Interviewer: A histidine sits on a strand of this site, with isoleucines nearby and a helix carrying lysine and arginine alongside. The target is a fructose-specific permease from Bacillales, possibly just one domain of it.

The target sequence is: MELSDILDENIIFPKANYTSKEEVLNGLADLLKKEGYIRDTQEFLQAVYNRENEGVTGIGNLLAIPHGKSESVESPGVAITTLNSKVDWESLDDEGAQIVFLIAIGTENSKDHLTLLSQIARKLGNDEVNTKLLSAQNKKEIVQILTS

The starting binder, a 65-residue minibinder, is: DDEDDEAYREFDRALNEFYSKYREYMRRARDDDDDDDGDEARRKALFYYALARLLLEFFFEYFFN

Computed backbone of the complex, before any changes:
Amino acid sequence: MELSDILDENIIFPKANYTSKEEVLNGLADLLKKEGYIRDTQEFLQAVYNRENEGVTGIGNLLAIPHGKSESVESPGVAITTLNSKVDWESLDDEGAQIVFLIAIGTENSKDHLTLLSQIARKLGNDEVNTKLLSAQNKKEIVQILTS
Amino acid sequence: DDEDDEAYREFDRALNEFYSKYREYMRRARDDDDDDDGDEARRKALFYYALARLLLEFFFEYFFN
């Protein structure tokens, strides 16, 4: 399974004007719902907020990877937004978030979810990727950056 | 089961890369005389440690919950 087989530009929203963690999470969950990745936005978001209460999901370099495991998830998916301005987000370096990967985790097909995260995480570990993502002007550029 | 093996290999490769980067940047942070360069190396080490911990979280969530 290649990352290009998993990424869906219909749930990627670059240069968004969200101004809070709540707006980001609501916006990305709505994209996931619209495209059939989750059945129930509020059920999925409850799982996401439950995880947020367990520890930070901002991992530094303005990157946050919120996620939720829920029976509401129909297919493994990652909704992505880049923001025009930082938003407050609990993070290891206290710098907030400007790139957000919201990962939908289902209760089935565990290998697909592990593969998805492993490949996404390896790409995000490339030093240049965050800078390129912040400069991307559209969803196709984001896909190209993550699949090159 | 070939798919299980592939998913595990992907996970293992990613985890090893992150711990390798973590150790590399921790070594740089310890060896650097310049506080600014040492602080940057330490931030990078923390970033890779966080990626590794996240990956482990997903591994255990999928196989034990």

Designer: That is the target's H67, which meets the binder's second helix. All structures and changes in binding here are computed, not measured. Mutations are always in the binder, and the partners I name belong to the target.

Interviewer: Take E3->D, R13->Y and N65->Q. E3 pairs with K111, R13 lies against R122, and N65 makes a backbone hydrogen bond with K69.

Designer: The mutant is predicted to be neutral, so the starting design stays. Y13 rests on R122 without the charge repulsion, but the K111 salt bridge and K69 bond go, perhaps cancelling any benefit.

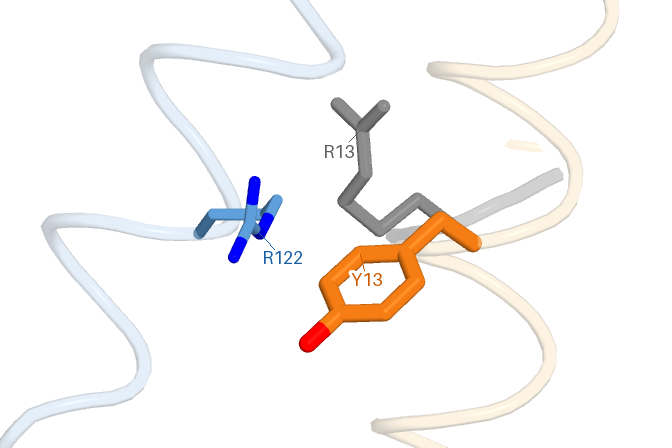
R13->Y beside target R122, with the old side chain gray, the new one orange and the target blue. Throughout, dashed lines are the polar contacts of just the one model drawn; the text follows the consensus of the predictions, so the two can differ.

Interviewer: What about L54->I, F58->L and Y62->F? L54 touches I65 and L117, F58 touches H67, I103, I105 and L117, and Y62 meets S110.

Designer: The predicted effect is positive, and this becomes the best design so far. I54 keeps I65, L58 gives up I105, and F62 reaches I105, N109, H113 and L117. Without its hydroxyl, the ring may settle better into this largely nonpolar patch, though the three mutations share the credit.

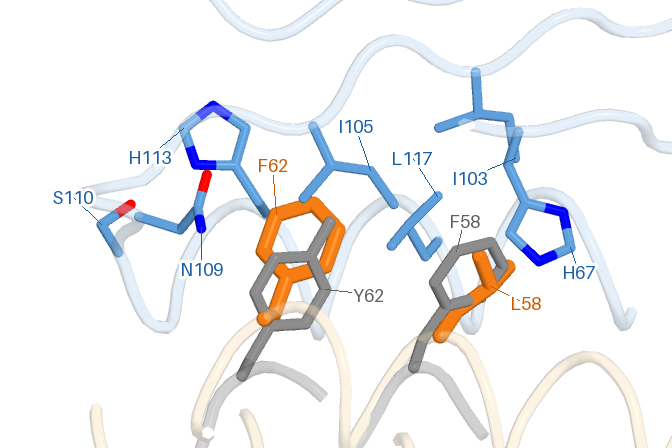
Y62->F and F58->L among target H67, I103, I105, H113 and L117.

Interviewer: Next come D4->E, K44->L and F59->N. D4 and K44 form salt bridges with K111 and D127, and F59 rests on L114.

Designer: Together they are computed to be strongly unfavorable. Both residues lose their bridges, and polar N59 now faces L114. Lost charge pairing and poorer hydrophobic cover could both contribute.

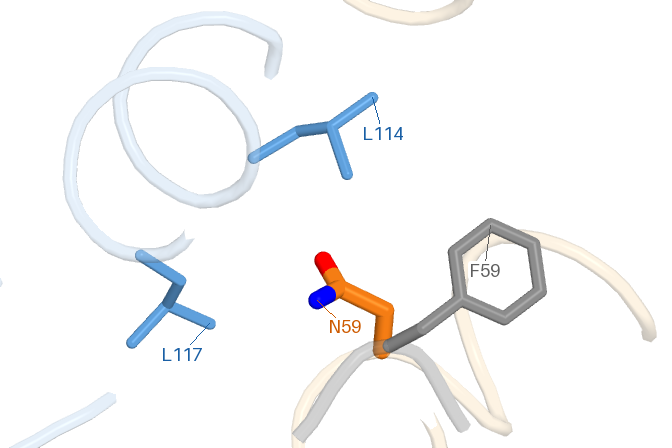
F59->N near target L114 and L117.

Interviewer: And D4->W with E10->H? D4 pairs with K111, while E10 touches Q119 and pairs with R122.

Designer: No real change is predicted. W4 lies against S110 and K111, and H10 meets T115. New packing may offset the lost bridges.

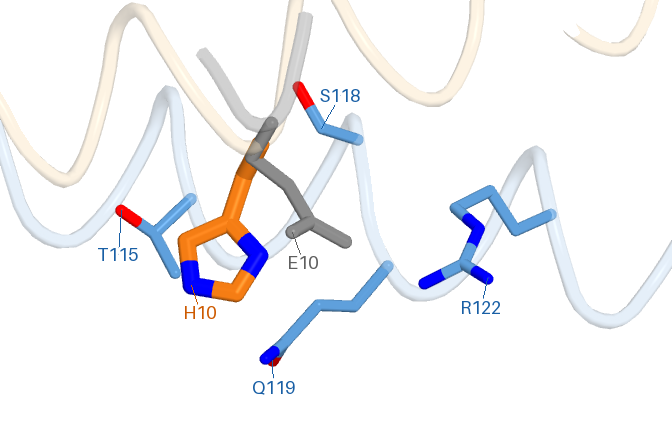
E10->H near target T115, Q119 and R122.

Interviewer: Consider F18->Y and F62->L. F18 covers A121 and R122, and F62 sits among I105, N109, H113 and L117.

Designer: That pair is expected to hurt. Y18 hydrogen-bonds to the A121 backbone but leaves R122, while L62 trades I105 and N109 for L114. Leucine may fill that patch less well than a ring.

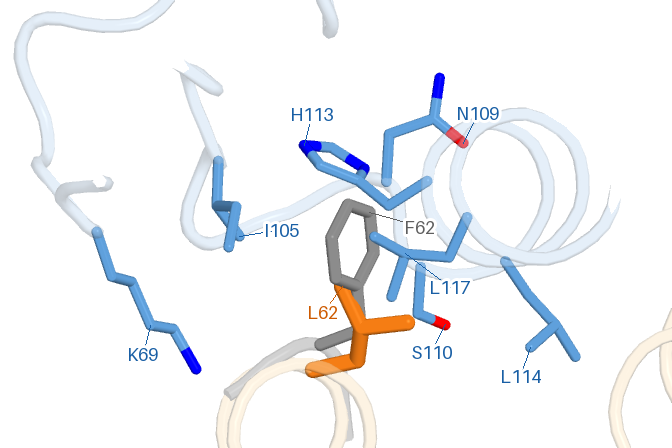
F62->L among target I105, N109, H113, L114 and L117.

Interviewer: Suppose F18->Y comes with L46->I and F63->M. Besides F18's contacts with A121 and R122, L46 grazes L92, and F63 covers K111 and L114.

Designer: This mutant is inferior by the score. Y18 bonds to the backbone of A121 and G125, I46 meets L92, and M63 loses K111 while gaining a backbone bond with N109. Burying a hydroxyl at 18 may cost more than its bonds repay, but it never changes alone.

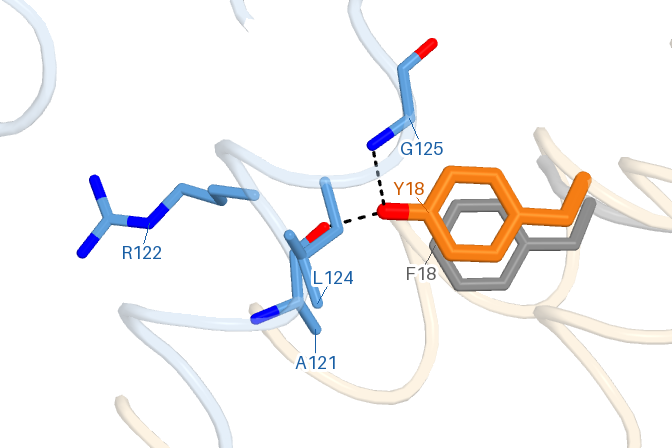
F18->Y near target A121, R122 and G125.

Interviewer: How about I54->M, where I54 touches I65, and F63->Y, where F63 covers K111 and L114?

Designer: The predicted effect is negligible. The longer M54 also reaches T57 and H67, while Y63 lets go of L114, possibly an even trade.

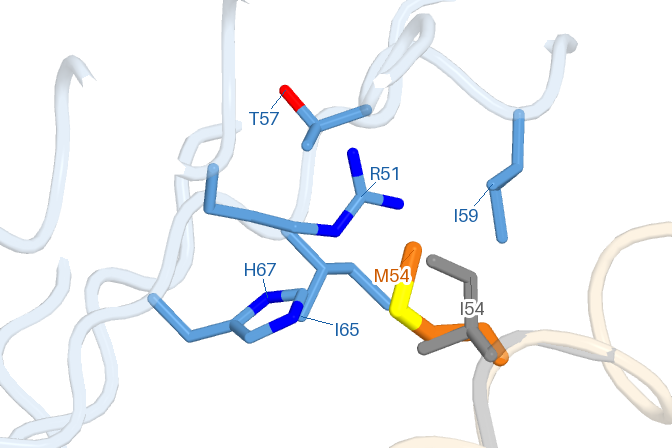
I54->M near target T57, I65 and H67.

Interviewer: Now L46->D, L51->A and E61->D. L46 grazes L92, L51 contacts I59 and A121, and E61 touches I105 and has a backbone bond with K69.

Designer: They are predicted to be deleterious. D46 and D61 keep much the same partners, but A51 loses A121 and hardly reaches I59. A gap in the hydrophobic center is a plausible cause.

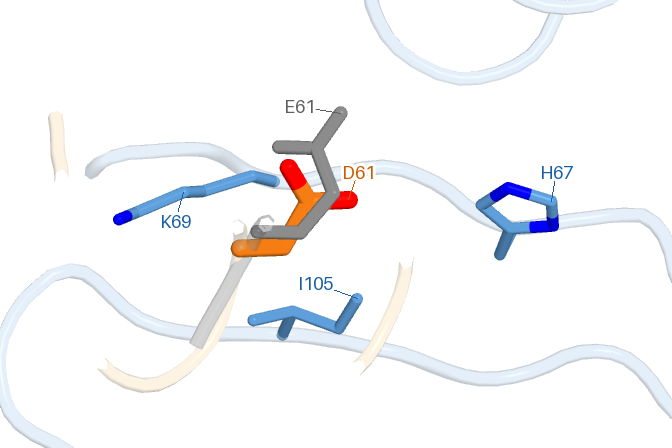
E61->D near target H67, K69 and I105.

Interviewer: What of L46->I, L55->I and N65->D? L55 rests on A121, while L46 and N65 only brush L92 and K69.

Designer: The computed result is about level. I46 settles on L92, I55 adds L117, and D65 has no stable partner. Both isoleucines preserve the nonpolar character, which may be enough.

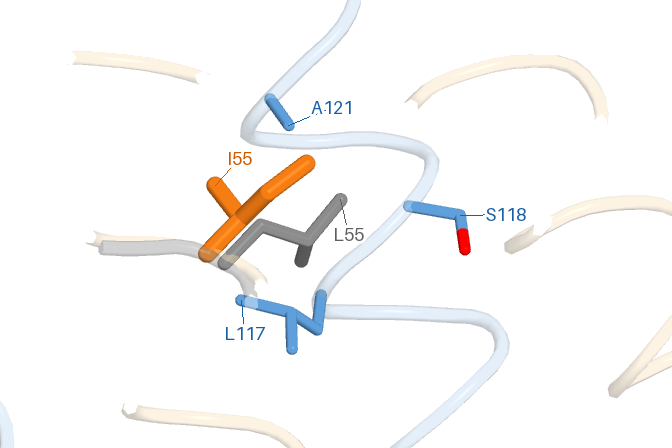
L55->I near target L117, S118 and A121.

Interviewer: Then A14->E, F18->V and A50->F. A14 touches R122, F18 covers A121 and R122, and A50 meets I59 and L92.

Designer: Here the predicted effect is negative. E14 adds S118 but forms no bridge with R122, V18 keeps only A121, and F50 finds no new partner. Crowding where the alanines sat is one possibility.

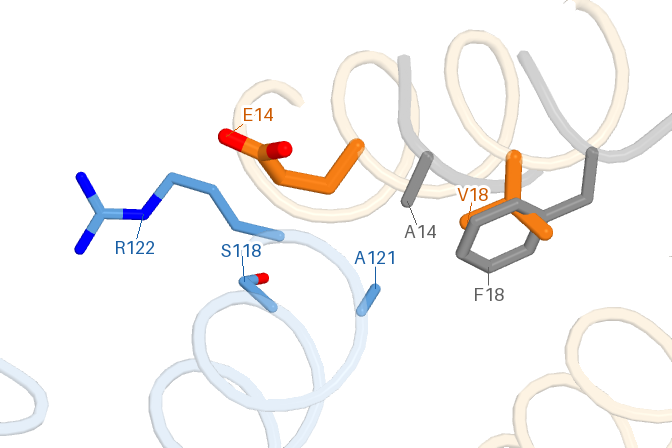
A14->E and F18->V near target S118, A121 and R122.

Interviewer: Take F11->R, A14->L and F62->L. F11 rests on L114, A14 on R122, and F62 on I105, N109, H113 and L117.

Designer: The combination is computed to be unfavorable. L14 adds S118 and L62 adds L114, but R11 leaves L114 and just skims S118. Replacing a hydrophobic ring with a charge may be costly. L62 keeps the ring's partners this time, so lost contacts there can't explain the result.

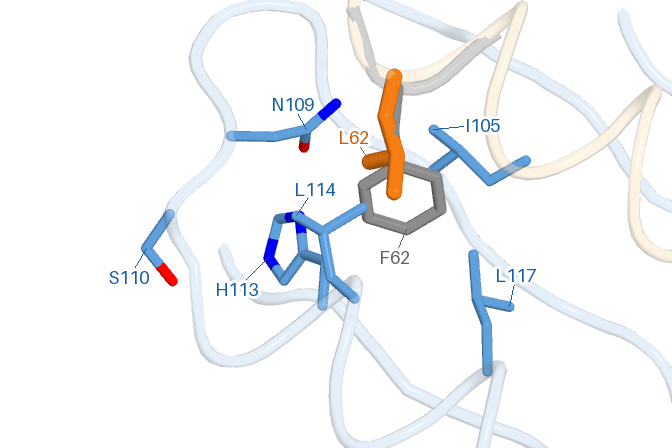
F62->L beside target I105, N109, H113, L114 and L117.

Interviewer: And A14->S, E17->W and E61->L? A14 touches R122, E17 pairs with it, and E61 meets I105 and bonds with K69 through the backbone.

Designer: They are expected neither to help nor to hurt. S14 hydrogen-bonds to R122, W17 lies over R122 and G125, and L61 adds packing against K69. Those gains may balance the lost bridge.

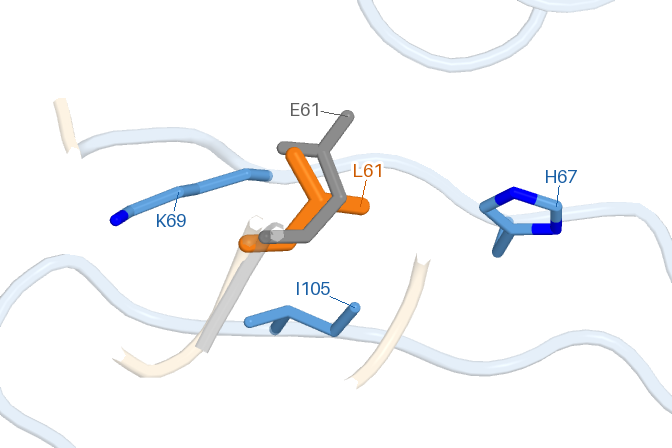
E61->L near target H67, K69 and I105.

Interviewer: Next are E10->D, K44->R and F64->S. E10 meets Q119 and pairs with R122, K44 pairs with D127, and F64 has a backbone bond with K69.

Designer: The prediction is essentially unchanged. R44 keeps the bridge, and S64 keeps a bond that needs no ring. The shorter D10 falls away from R122, which suggests that pairing is dispensable.

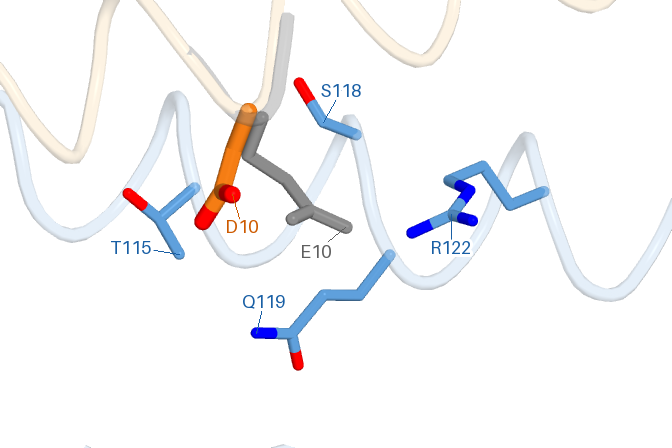
E10->D near target T115, S118, Q119 and R122.

Interviewer: What about F18->W, E61->V and F63->T? F18 covers A121 and R122, E61 meets K69 and I105, and F63 covers K111 and L114.

Designer: By the score, this mutant is inferior. W18 and V61 retain their partners, but T63 has no lasting contact. Uncovering L114 may matter, as may tryptophan's bulk.

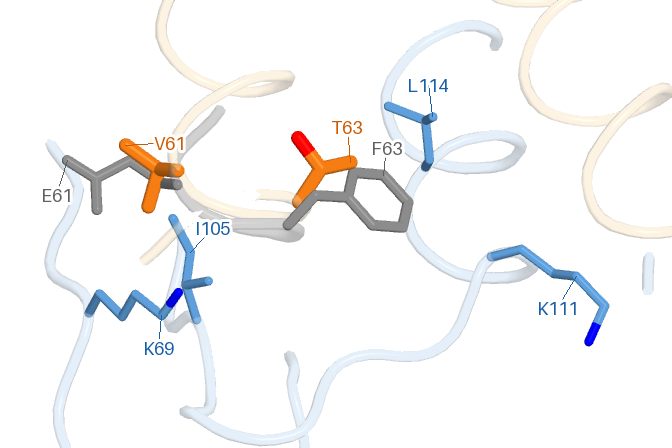
E61->V and F63->T near target K69, I105, K111 and L114.

Interviewer: Now F18->L with E61->L. Again, F18 lies on A121 and R122, and E61 meets K69 and I105.

Designer: The pair is predicted to be beneficial and carries forward as the best design so far. L61 keeps the backbone bond and presses on K69 and I105, while L18 only brushes A121 and G125. Elsewhere, binder Y48 bonds to D127 and binder L51 reaches L124. Leucine may suit lysine's nonpolar stem, and a smaller residue at 18 may let the helices settle. E61->L was earlier part of a neutral mutant, so I can't credit it alone.

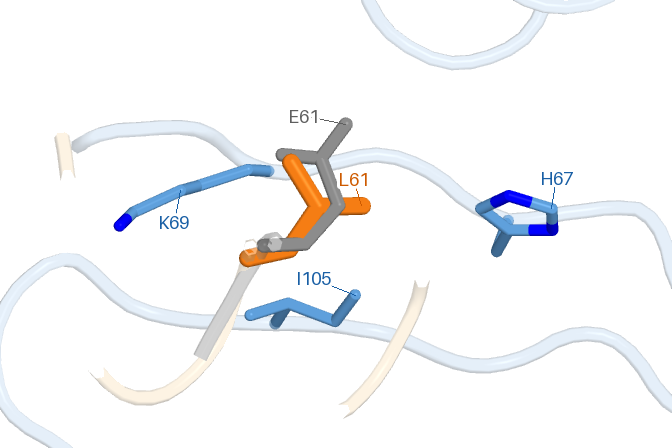
E61->L beside target H67, K69 and I105.

Interviewer: From there, consider L18->I, L58->Y and L61->D. L18 brushes A121 and G125, L58 touches H67, I103 and L117, and L61 holds K69 and I105.

Designer: The predicted effect is strongly negative. I18 meets A121, Y58 trades I103 for I105, and D61 loses I105 and the K69 bond. Polar groups probably suit this nonpolar stretch poorly, even with a lysine nearby.

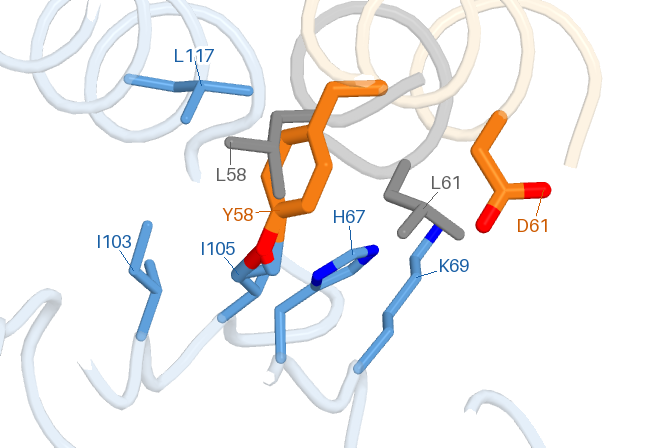
L58->Y and L61->D among target H67, K69, I103, I105 and L117.

Interviewer: How about E17->F, Y19->R and F64->S? E17 pairs with R122, Y19 has no regular partner, and F64 has its backbone bond with K69.

Designer: They are computed to be neutral. F17 lies on R122 and G125, R19 stays out of contact, and S64 adds a hydrogen bond to K69. Ring packing may substitute for the bridge.

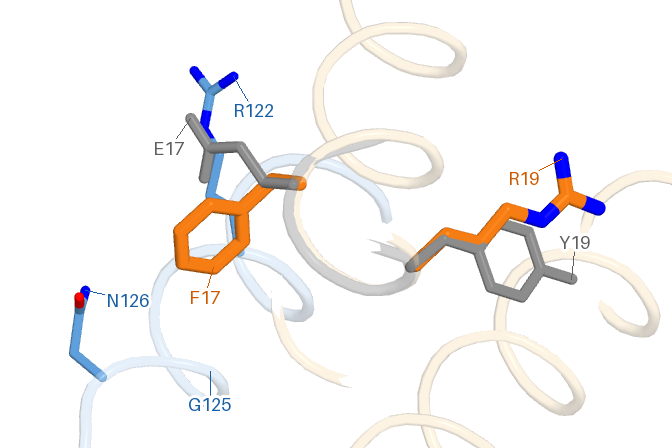
E17->F and Y19->R, with target R122, G125 and N126.

Interviewer: And R13->K with E17->F? R13 and E17 both lie against R122, one with like charge and one with opposite.

Designer: Little difference is predicted. K13 makes a backbone hydrogen bond with R122, and F17 again covers R122 and G125. This edge seems to accept varied chemistry.

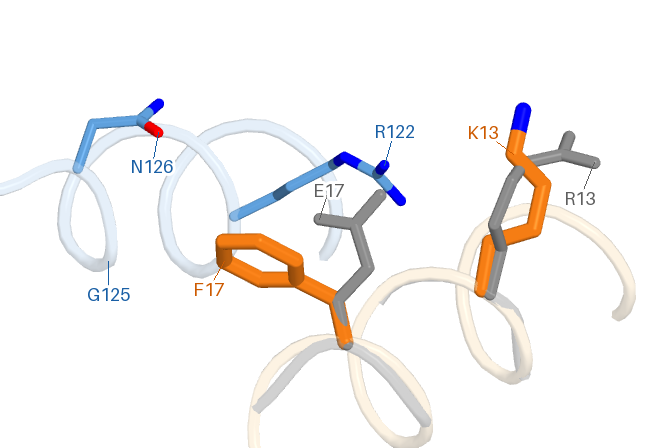
E17->F and R13->K near target R122, G125 and N126.

Interviewer: What if those two R122 neighbors change by R13->Y and E17->F?

Designer: That is also predicted to be neutral. Both rings rest on R122, and F17 reaches G125. Lysine and tyrosine fare alike at 13, so charge there probably matters little.

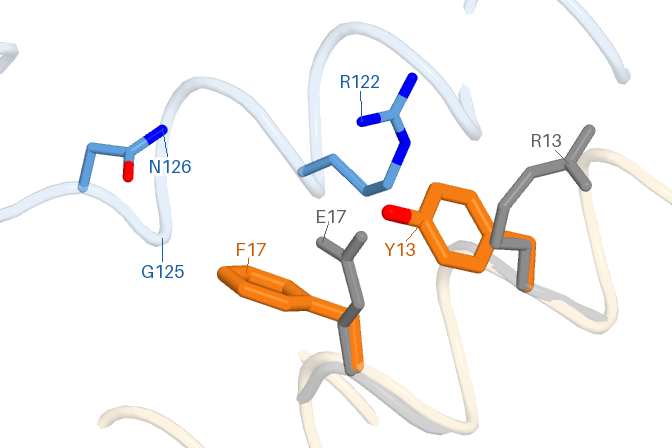
E17->F and R13->Y beside target R122, G125 and N126.

Interviewer: Which design is best overall, and what does this target want?

Designer: The one carrying L54->I, F58->L, Y62->F, F18->L and E61->L, which is predicted to bind better than the start.

Its sequence is: DDEDDEAYREFDRALNELYSKYREYMRRARDDDDDDDGDEARRKALFYYALARILLELFFLFFFN

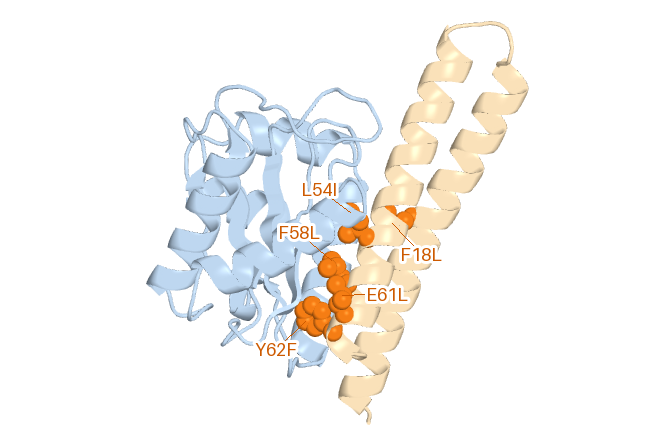
The final complex, with the target pale blue, the binder pale orange and the changed side chains as orange spheres.

Designer: The predictions favor a continuous hydrophobic face on the second helix. Binder F47, A50, L51 and I54 cover target I59 and its neighbors. Binder L55, L58, L61 and F62 extend over target A121, L117, I103 and I105, with phenylalanine preferred at 62. Large nonpolar residues at binder positions 11, 59 and 63 cover target L114, and leucine suits position 18.

Around that face, binder E57 meets target R51 and H67, a positive residue at 44 pairs with target D127, and the binder's tail bonds with target K69. Binder positions 10, 13 and 17, near target R122, look tolerant.

The predictions argue against polar replacements at 11, 58 and 59, aspartate at 61, shrinking 51 or 63, and tyrosine or tryptophan at 18. Each of these warnings is an inference from mutations made together.